Side-chain edits in a nanobody against a Pseudomonas DUF2218 protein

The target is a DUF2218 domain-containing protein from Pseudomonas: MPESRATVSTEHAVRCVTRLCRHWSHKFQVSFDESRGEIFFDPARCVLTVIEGGLQVLIEAPDEATLDQLEPVVADHLQRMVADEALQISWQR

The starting nanobody is: QVQLVESGGGMVQPGGSLRLSCAASGFTFSESYFSWVRRAPGKGPEWVSYIGSDGKFKLYADSVKGRFTISRDNAKNTLYLQMNSLKPEDTALYYCARLDIENGGRIYWGQGTQVTVSS

Predicted complex (target, then binder):
Amino acid sequence: MPESRATVSTEHAVRCVTRLCRHWSHKFQVSFDESRGEIFFDPARCVLTVIEGGLQVLIEAPDEATLDQLEPVVADHLQRMVADEALQISWQR
Amino acid sequence: QVQLVESGGGMVQPGGSLRLSCAASGFTFSESYFSWVRRAPGKGPEWVSYIGSDGKFKLYADSVKGRFTISRDNAKNTLYLQMNSLKPEDTALYYCARLDIENGGRIYWGQGTQVTVSS
């Protein structure tokens, strides 16, 4: 499956992962703890991993058109989790 | 049931402006995310812009930043793209697109509206 990845610098990586995963657990199948979250949009998925100084984001989707649409959706929702910090999210394929 | 209908395209000279509209029906507009996507002759689809459900979070492709503005009117179920300082490279068929992540990630497209920028 096509993939897209971003490394996001933030002081609030654990907050991003836990808040986003809780938010989407009402709509999707989600598995998470304080270091990692996995969200199934079926057949696409999003994986968030806490790293030193931020987090890594992986999106897998069935095609490039779905990646193009999911990247901004994930960025939008991550930014909502940290109201006082502007995130810089650059996707690489 | 789901309908997206683009309008506002046309022929314009370089440096000109156009405003595209996308009228939507058959789903809850105020809870949906939208993109504009364009397809130039002989090329594949190119993502142009995104707007979140409340209209606050917006993203643009580098090729259109500072020239294009995405907006929405949730009371009228309508999405807009204001295109200023148009260039020949902007010539394309423009679609509004809705990603329905709750329904298998299906992308809904309109029929598109043609934008032609030429002298």
């Amino acid at each position: 499956m096509p993939e897209s990845r971003a490394t996001v610098s933030t002081e609030h990586a654990v907050r991003c992962v836990t808040r986003l995963c809780r938010h989407w657990s009402h709509k999707f199948q989600v598995s998470f703890d304080e270091s990692r979250g996995e969200i199934f949009f079926d057949p696409a998925r999003c994986v968030l991993t806490v790293i030193e100084g931020g987090l890594q984001v992986l999106i897998e989707a069935p095609d490039e058109a779905t990646l193009d649409q999911l990247e901004p959706v994930v960025a939008d929702h991550l930014q909502r989790m940290v109201a006082d910090e502007a995130l810089q999210i650059s996707w690489q394929r | 049931q789901v309908q997206l209908v683009e309008s506002g395209g046309g022929m314009v000279q370089p440096g000109g402006s156009l405003r595209l509209s996308c009228a939507a029906s058959g789903f809850t507009f105020s809870e949906s995310y939208f993109s504009w996507v364009r397809r130039a002759p002989g090329k594949g689809p190119e993502w142009v812009s995104y707007i979140g459900s409340d209209g606050k979070f917006k993203l643009y492709a580098d090729s259109v930043k500072g020239r294009f503005t995405i907006s929405r009117d949730n009371a009228k179920n309508t999405l807009y793209l204001q295109m200023n300082s148009l260039k020949p490279e902007d010539t394309a068929l423009y679609y509004c697109a809705r990603l329905d992540i709750e329904n298998g990630g299906r992308i809904y497209w309109g029929q598109g509206t043609q934008v032609t920028v030429s002298s």

The site on the target is largely helical. Between Ala65 and Arg80, nonpolar Leu70, Pro72 and Val73 lie among polar Gln69, Asp76 and His77. Trp24, Lys27, Phe28 and a loop from Phe41 to Ala44 adjoin this stretch. Both chains are numbered sequentially, without an antibody numbering scheme. All structures and binding effects are computed rather than measured.

Round 1 makes G52N and L59Y in CDR2 of the starting nanobody. Gly52 grazes target Asp76 and Arg80, and Leu59 rests on target Pro72. The variant is predicted to bind far less strongly and is dropped. No reliable complex emerges, though either position may lack room for a larger side chain.

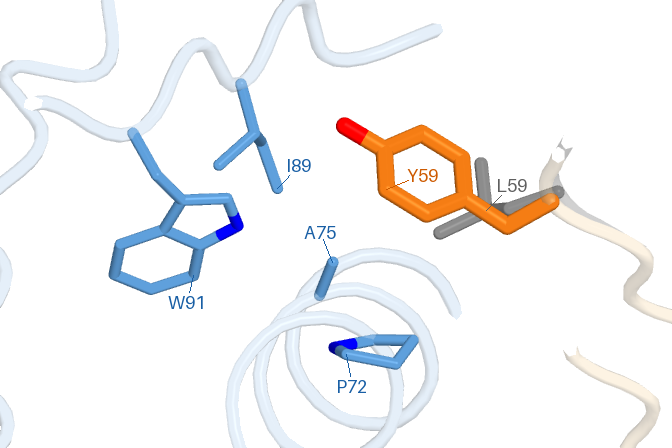
L59Y is shown near target Pro72 and Ala75, with the old side chain gray, the new one orange and target residues blue. Each close-up shows one of several predicted models, with close polar atoms joined by dashes; the description keeps to bonds found in a majority of the models.

Round 2 combines F34L in CDR1 with L99I and G104L in CDR3. Phe34 has no lasting target contact, Leu99 meets target Gln69 and Leu70, and Gly104 skims the target's Phe41 loop. The edits are predicted to help binding, and this becomes the current lead. Leu34 stays off the interface, Ile99 meets target Gln69 and Val73, and Leu104 covers target Phe41, Thr66 and Leu70. This added nonpolar burial may outweigh the loss of binder Ser35's hydrogen bond to target Gln69.

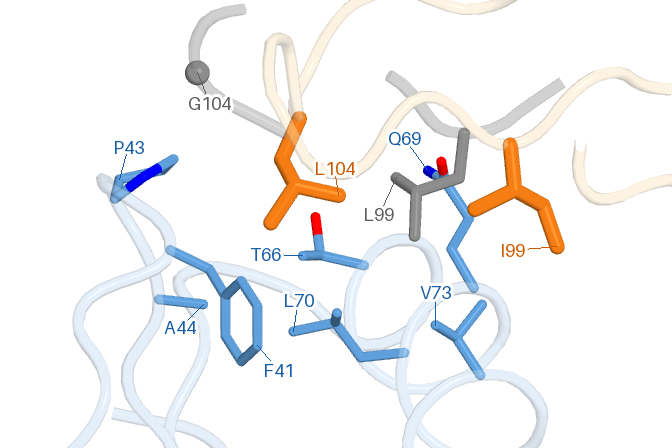
G104L and L99I are shown with target Phe41, Thr66, Gln69, Leu70 and Val73.

Round 3 tries Y50F, L59Y and L104V. Tyr50, in CDR2, lies against target Pro72 and Val73 and hydrogen-bonds to Asp76, while Leu59 touches target Pro72 and Leu104 the target's Phe41 patch. The prediction is a much worse binder, so the lead stands. No dependable pose results. Phenylalanine lacks the hydroxyl for that hydrogen bond, but L59Y, shared with round 1, is also suspect.

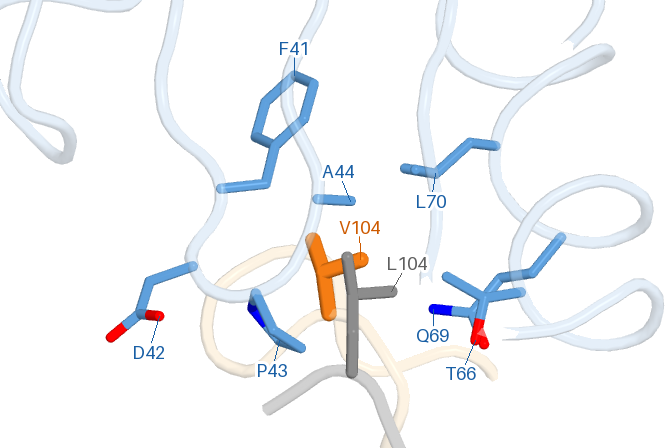
L104V is shown with target Phe41, Thr66 and Leu70.

Round 4 makes S53R, L59I, I99F and D100K. Ser53 hydrogen-bonds to target Arg80, Leu59 meets target Pro72, Ile99 meets target Gln69 and Val73, and Asp100 grazes that glutamine. Computed binding is far worse, and the edits are discarded. Ile59 keeps its contact and Phe99 adds target Leu70, but Lys100 has no stable partner and Arg53 approaches target Lys27. Repulsion between that arginine and the target lysine is a plausible cause.

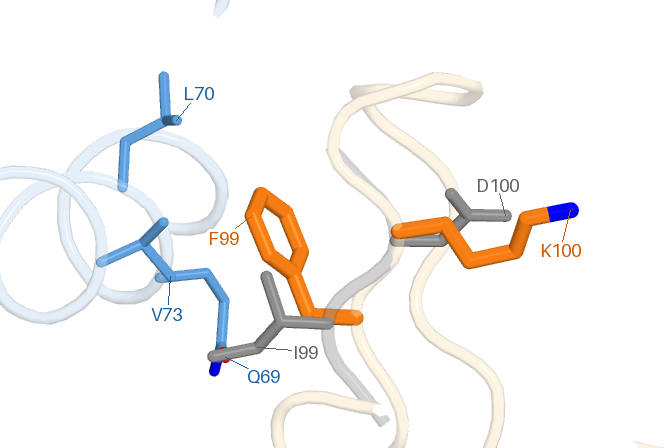
I99F and D100K are shown with target Gln69, Leu70 and Val73.

Round 5 pairs F57Y with I99Q. Phe57, in CDR2, lies across target Ala75, Asp76 and Gln79, and Ile99 touches target Gln69 and Val73. Against the current lead, the pair is predicted to be far worse and is set aside. Tyr57 keeps the same partners, whereas Gln99 loses target Val73 and binder Ile101 leaves target Phe41. A polar amide at 99 probably suits this partly greasy surface poorly.

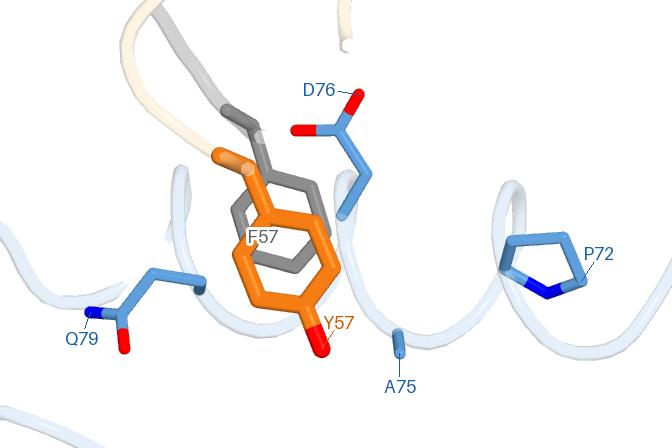
F57Y is shown with target Ala75, Asp76 and Gln79.

Round 6 makes F57Y, I99F, E102S and L104G. Phe57 and Ile99 sit as just described, Glu102 forms a salt bridge with target Lys27, and Leu104 covers the target's Phe41 patch. After these edits the nanobody is expected to bind more tightly, and all four are carried forward. Tyr57 retains its contacts, and Ser102 and Gly104 only brush the target. Phe99 spans target Thr66, Gln69, Leu70 and Val73, binder Ser35 regains its hydrogen bond, and framework Trp47 reaches target Pro72. The broad ring at 99 may drive the gain, although no variant isolates it.

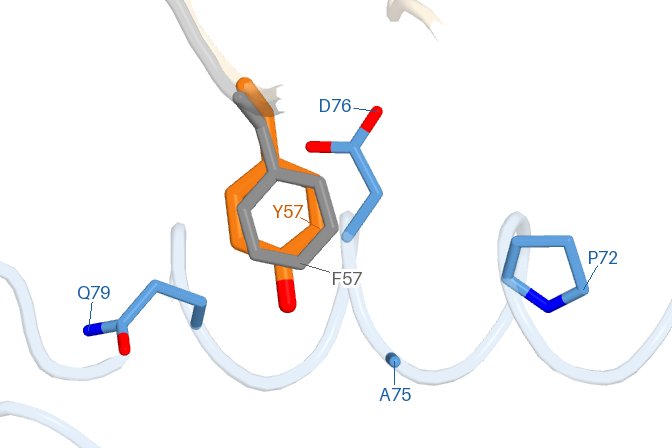
F57Y is shown beside target Pro72, Ala75, Asp76 and Gln79.

Round 7 tries S35T and S53T. Ser35 hydrogen-bonds to target Gln69, and Ser53 now only grazes target Arg80. The variant is predicted to bind about as strongly as the current lead, which stays. Thr35 keeps the bond and leans on the glutamine, while Thr53 remains peripheral. Retaining the hydroxyl probably makes the extra methyl group easy to accept.

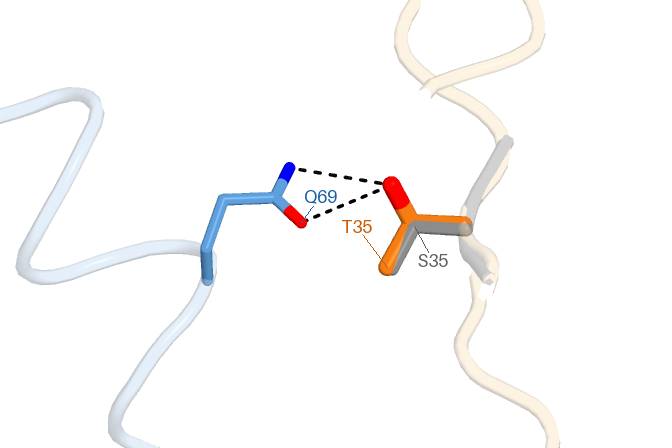
S35T is shown with target Gln69.

Round 8 makes S35R, G52A, Y57G and F99I. Ser35 bonds to target Gln69, Gly52 skims target Asp76 and Arg80, and Tyr57 and Phe99 lie along the target helix. The set is predicted to hurt binding badly and is dropped. Its pose is uncertain, but removing two rings and putting arginine in a serine's space could both be costly.

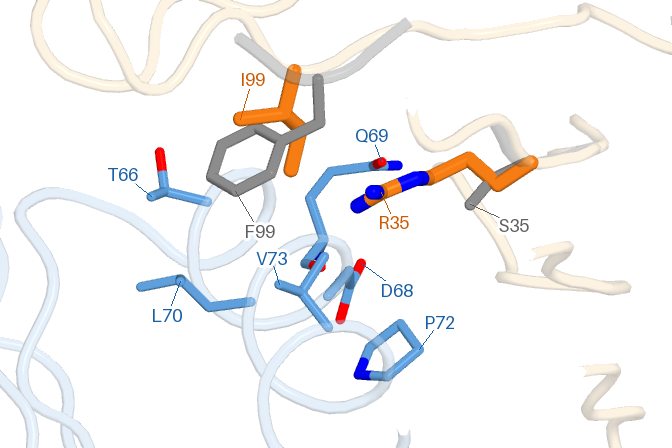
F99I and S35R are laid onto the earlier design's pose near target Gln69, Leu70 and Val73.

Round 9 combines Y33V, L59V, I101F and G104L. Tyr33, in CDR1, touches target Val73 and hydrogen-bonds to His77. Leu59 meets target Pro72, Ile101 meets target Phe28, Phe41 and Leu70, and Gly104 skims the target loop. The result is a much weaker predicted binder, which is not kept. Phe101 reaches additional hydrophobic residues and Leu104 meets target Phe41 and Leu70, but the nanobody shifts. Val33 moves to target Pro72 and Asp76, Val59 disengages, and binder Ser35 loses its bond. Local packing apparently cannot repay the disruption elsewhere.

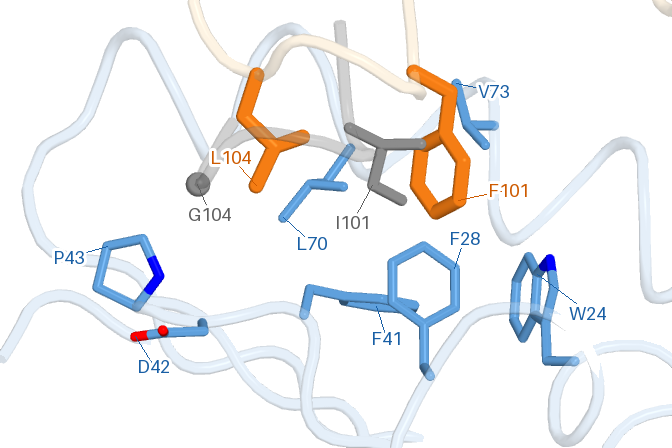
I101F and G104L are shown with target Trp24, Phe28, Phe41 and Leu70.

Round 10 makes Y33S, Y57F, S102G and G105A. Tyr33 engages target Val73 and His77, and Tyr57 covers target Ala75, Asp76 and Gln79. Ser102 and Gly105 graze target Phe28 and Thr66, respectively. Computed binding is about equivalent, so the lead is unchanged. Phe57 keeps the same partners, and the three small residues touch only lightly. The bond to target His77 may therefore be dispensable, unless another edit compensates.

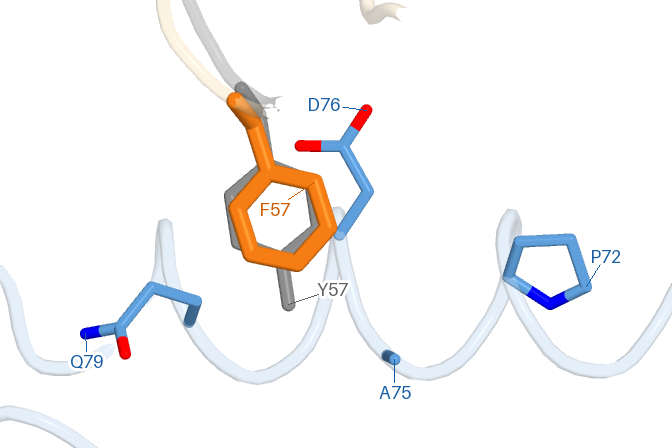
Y57F is shown with target Ala75, Asp76 and Gln79.

Round 11 pairs D54E with S102T. Asp54 and Ser102 make only glancing contact with target Arg80 and Phe28, respectively. The prediction is roughly level with the current lead, which is retained. Glu54 finds no steady partner, Thr102 settles against target Phe28, and binder Trp47 leaves target Pro72. These small changes may offset one another.

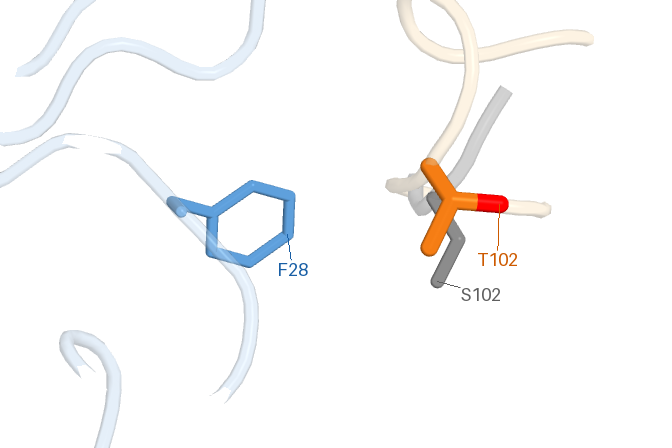
S102T is shown with target Phe28.

Round 12 tries Y50L, F99W and I101Y. Tyr50 bonds to target Asp76, Phe99 covers the target helix around Leu70, and Ile101 sits against target Phe28, Phe41 and Leu70. The nanobody is now expected to bind far more loosely, and the edits are rejected. No convincing pose forms. The lost hydrogen bond and crowding by two larger CDR3 residues are both possible causes.

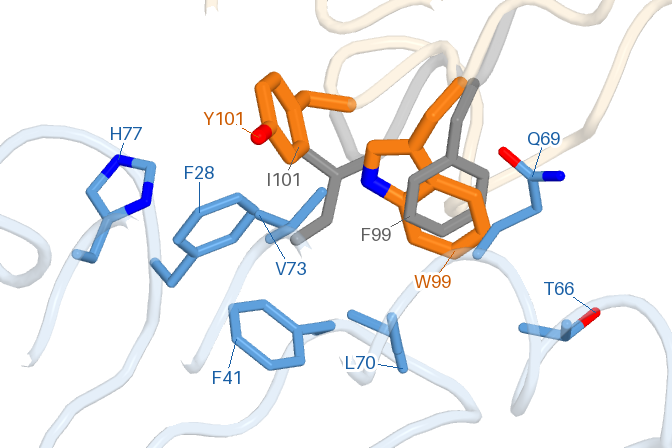
I101Y and F99W are laid onto the earlier design's pose near target Phe28, Phe41, Leu70 and Val73.

Round 13 makes Y50F and I101W, again replacing the partners of target Asp76 and of target Phe28 and Phe41. The variant is predicted to bind far less strongly and is dropped, with no trustworthy pose. Every variant lacking Tyr50 fares badly, which suggests that its hydroxyl matters, although tryptophan may also be too large at 101.

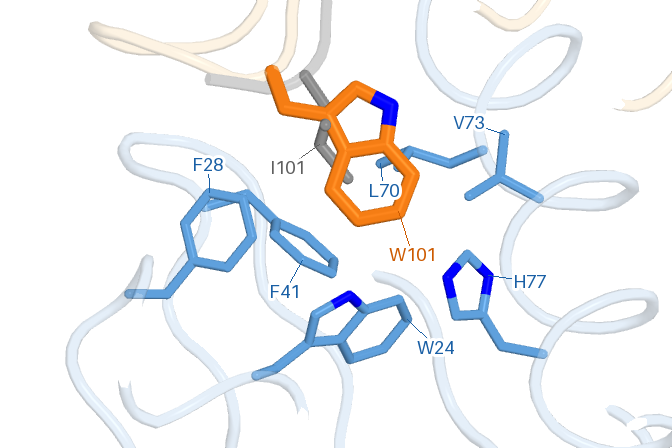
I101W is shown with target Trp24, Phe28, Phe41 and Leu70.

Round 14 combines D54L with I107Y. Asp54 lies at the edge of target Arg80, and Ile107, in CDR3, rests on target Ala65 and Gln69. The pair is predicted to harm binding greatly, so the lead holds. Without a reliable complex, contacts cannot explain the loss.

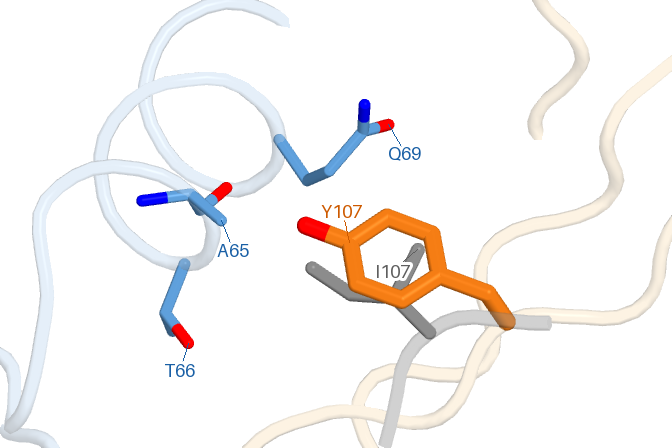
I107Y is shown with target Ala65, Thr66 and Gln69.

Round 15 makes S102E and G105V. Ser102 brushes target Phe28, and Gly105 brushes target Thr66. The prediction is a better binder, which becomes the current lead. Glu102 restores the salt bridge to target Lys27 and lies against Phe28, while Val105 nestles against target Phe41, Pro43 and Ala44. Charge pairing and nonpolar burial may both contribute, even though binder Ile101 loses target Leu70.

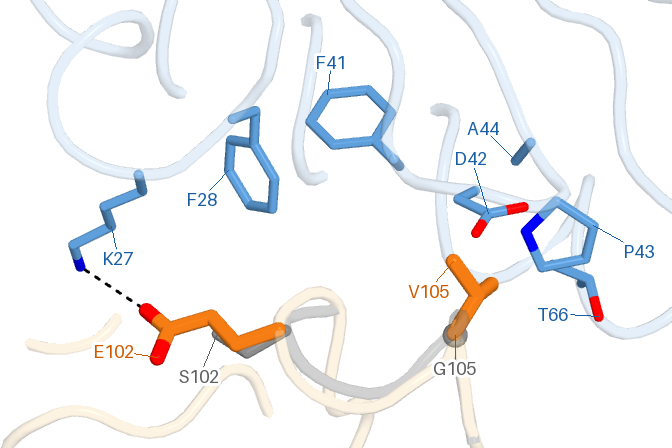
G105V and S102E are shown with target Lys27, Phe28, Phe41, Pro43 and Ala44.

Round 16 tries Y57K, E102M and G104M. Tyr57 covers target Ala75, Asp76 and Gln79, Glu102 pairs with target Lys27, and Gly104 skims target Asp42 and Pro43. Computed binding is far worse, and the lead stands. The variant cannot be placed with confidence, perhaps because it gives up both a ring and a salt bridge while adding bulk beside the loop.

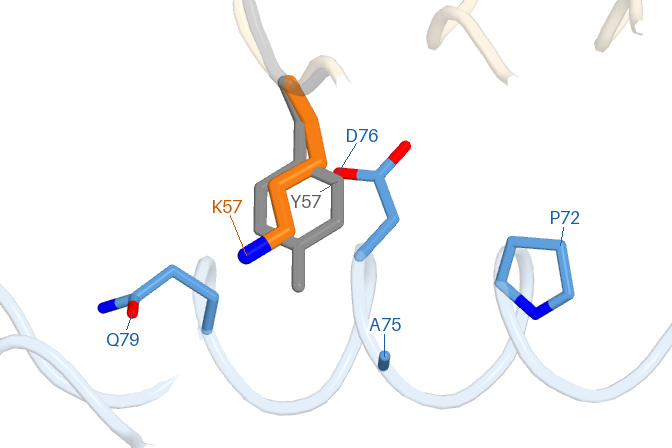
Y57K is laid onto the earlier design's pose near target Ala75, Asp76 and Gln79.

The best design is that of round 15, which differs from the start by F34L, F57Y, L99F and G105V and is predicted to bind far better: QVQLVESGGGMVQPGGSLRLSCAASGFTFSESYLSWVRRAPGKGPEWVSYIGSDGKYKLYADSVKGRFTISRDNAKNTLYLQMNSLKPEDTALYYCARFDIENGVRIYWGQGTQVTVSS

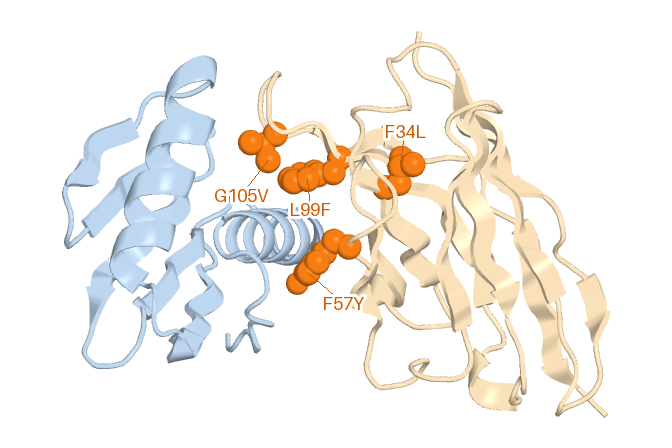
The final complex shows the target in pale blue and the nanobody in pale orange, with side chains that differ from the start as orange spheres.

The predictions favor a binder whose CDR3 covers the target's nonpolar surface: Phe99 over Leu70 and Val73, Ile101 against Trp24, Phe28 and Phe41, Val105 on the Phe41 loop, and Ile107 beside Ala65. In CDR2 they favor Leu59 on target Pro72 and either phenylalanine or tyrosine at 57. The preferred polar partners are Tyr50 for target Asp76, serine or threonine at 35 for target Gln69, and Glu102 for target Lys27. Binder Tyr33 appears more negotiable.

They disfavor replacing Tyr50, a polar amide at 99, positive charge near target Lys27, and aromatic bulk at binder positions 59, 101 and 107. Each of these cautions is an inference from edits made in combination.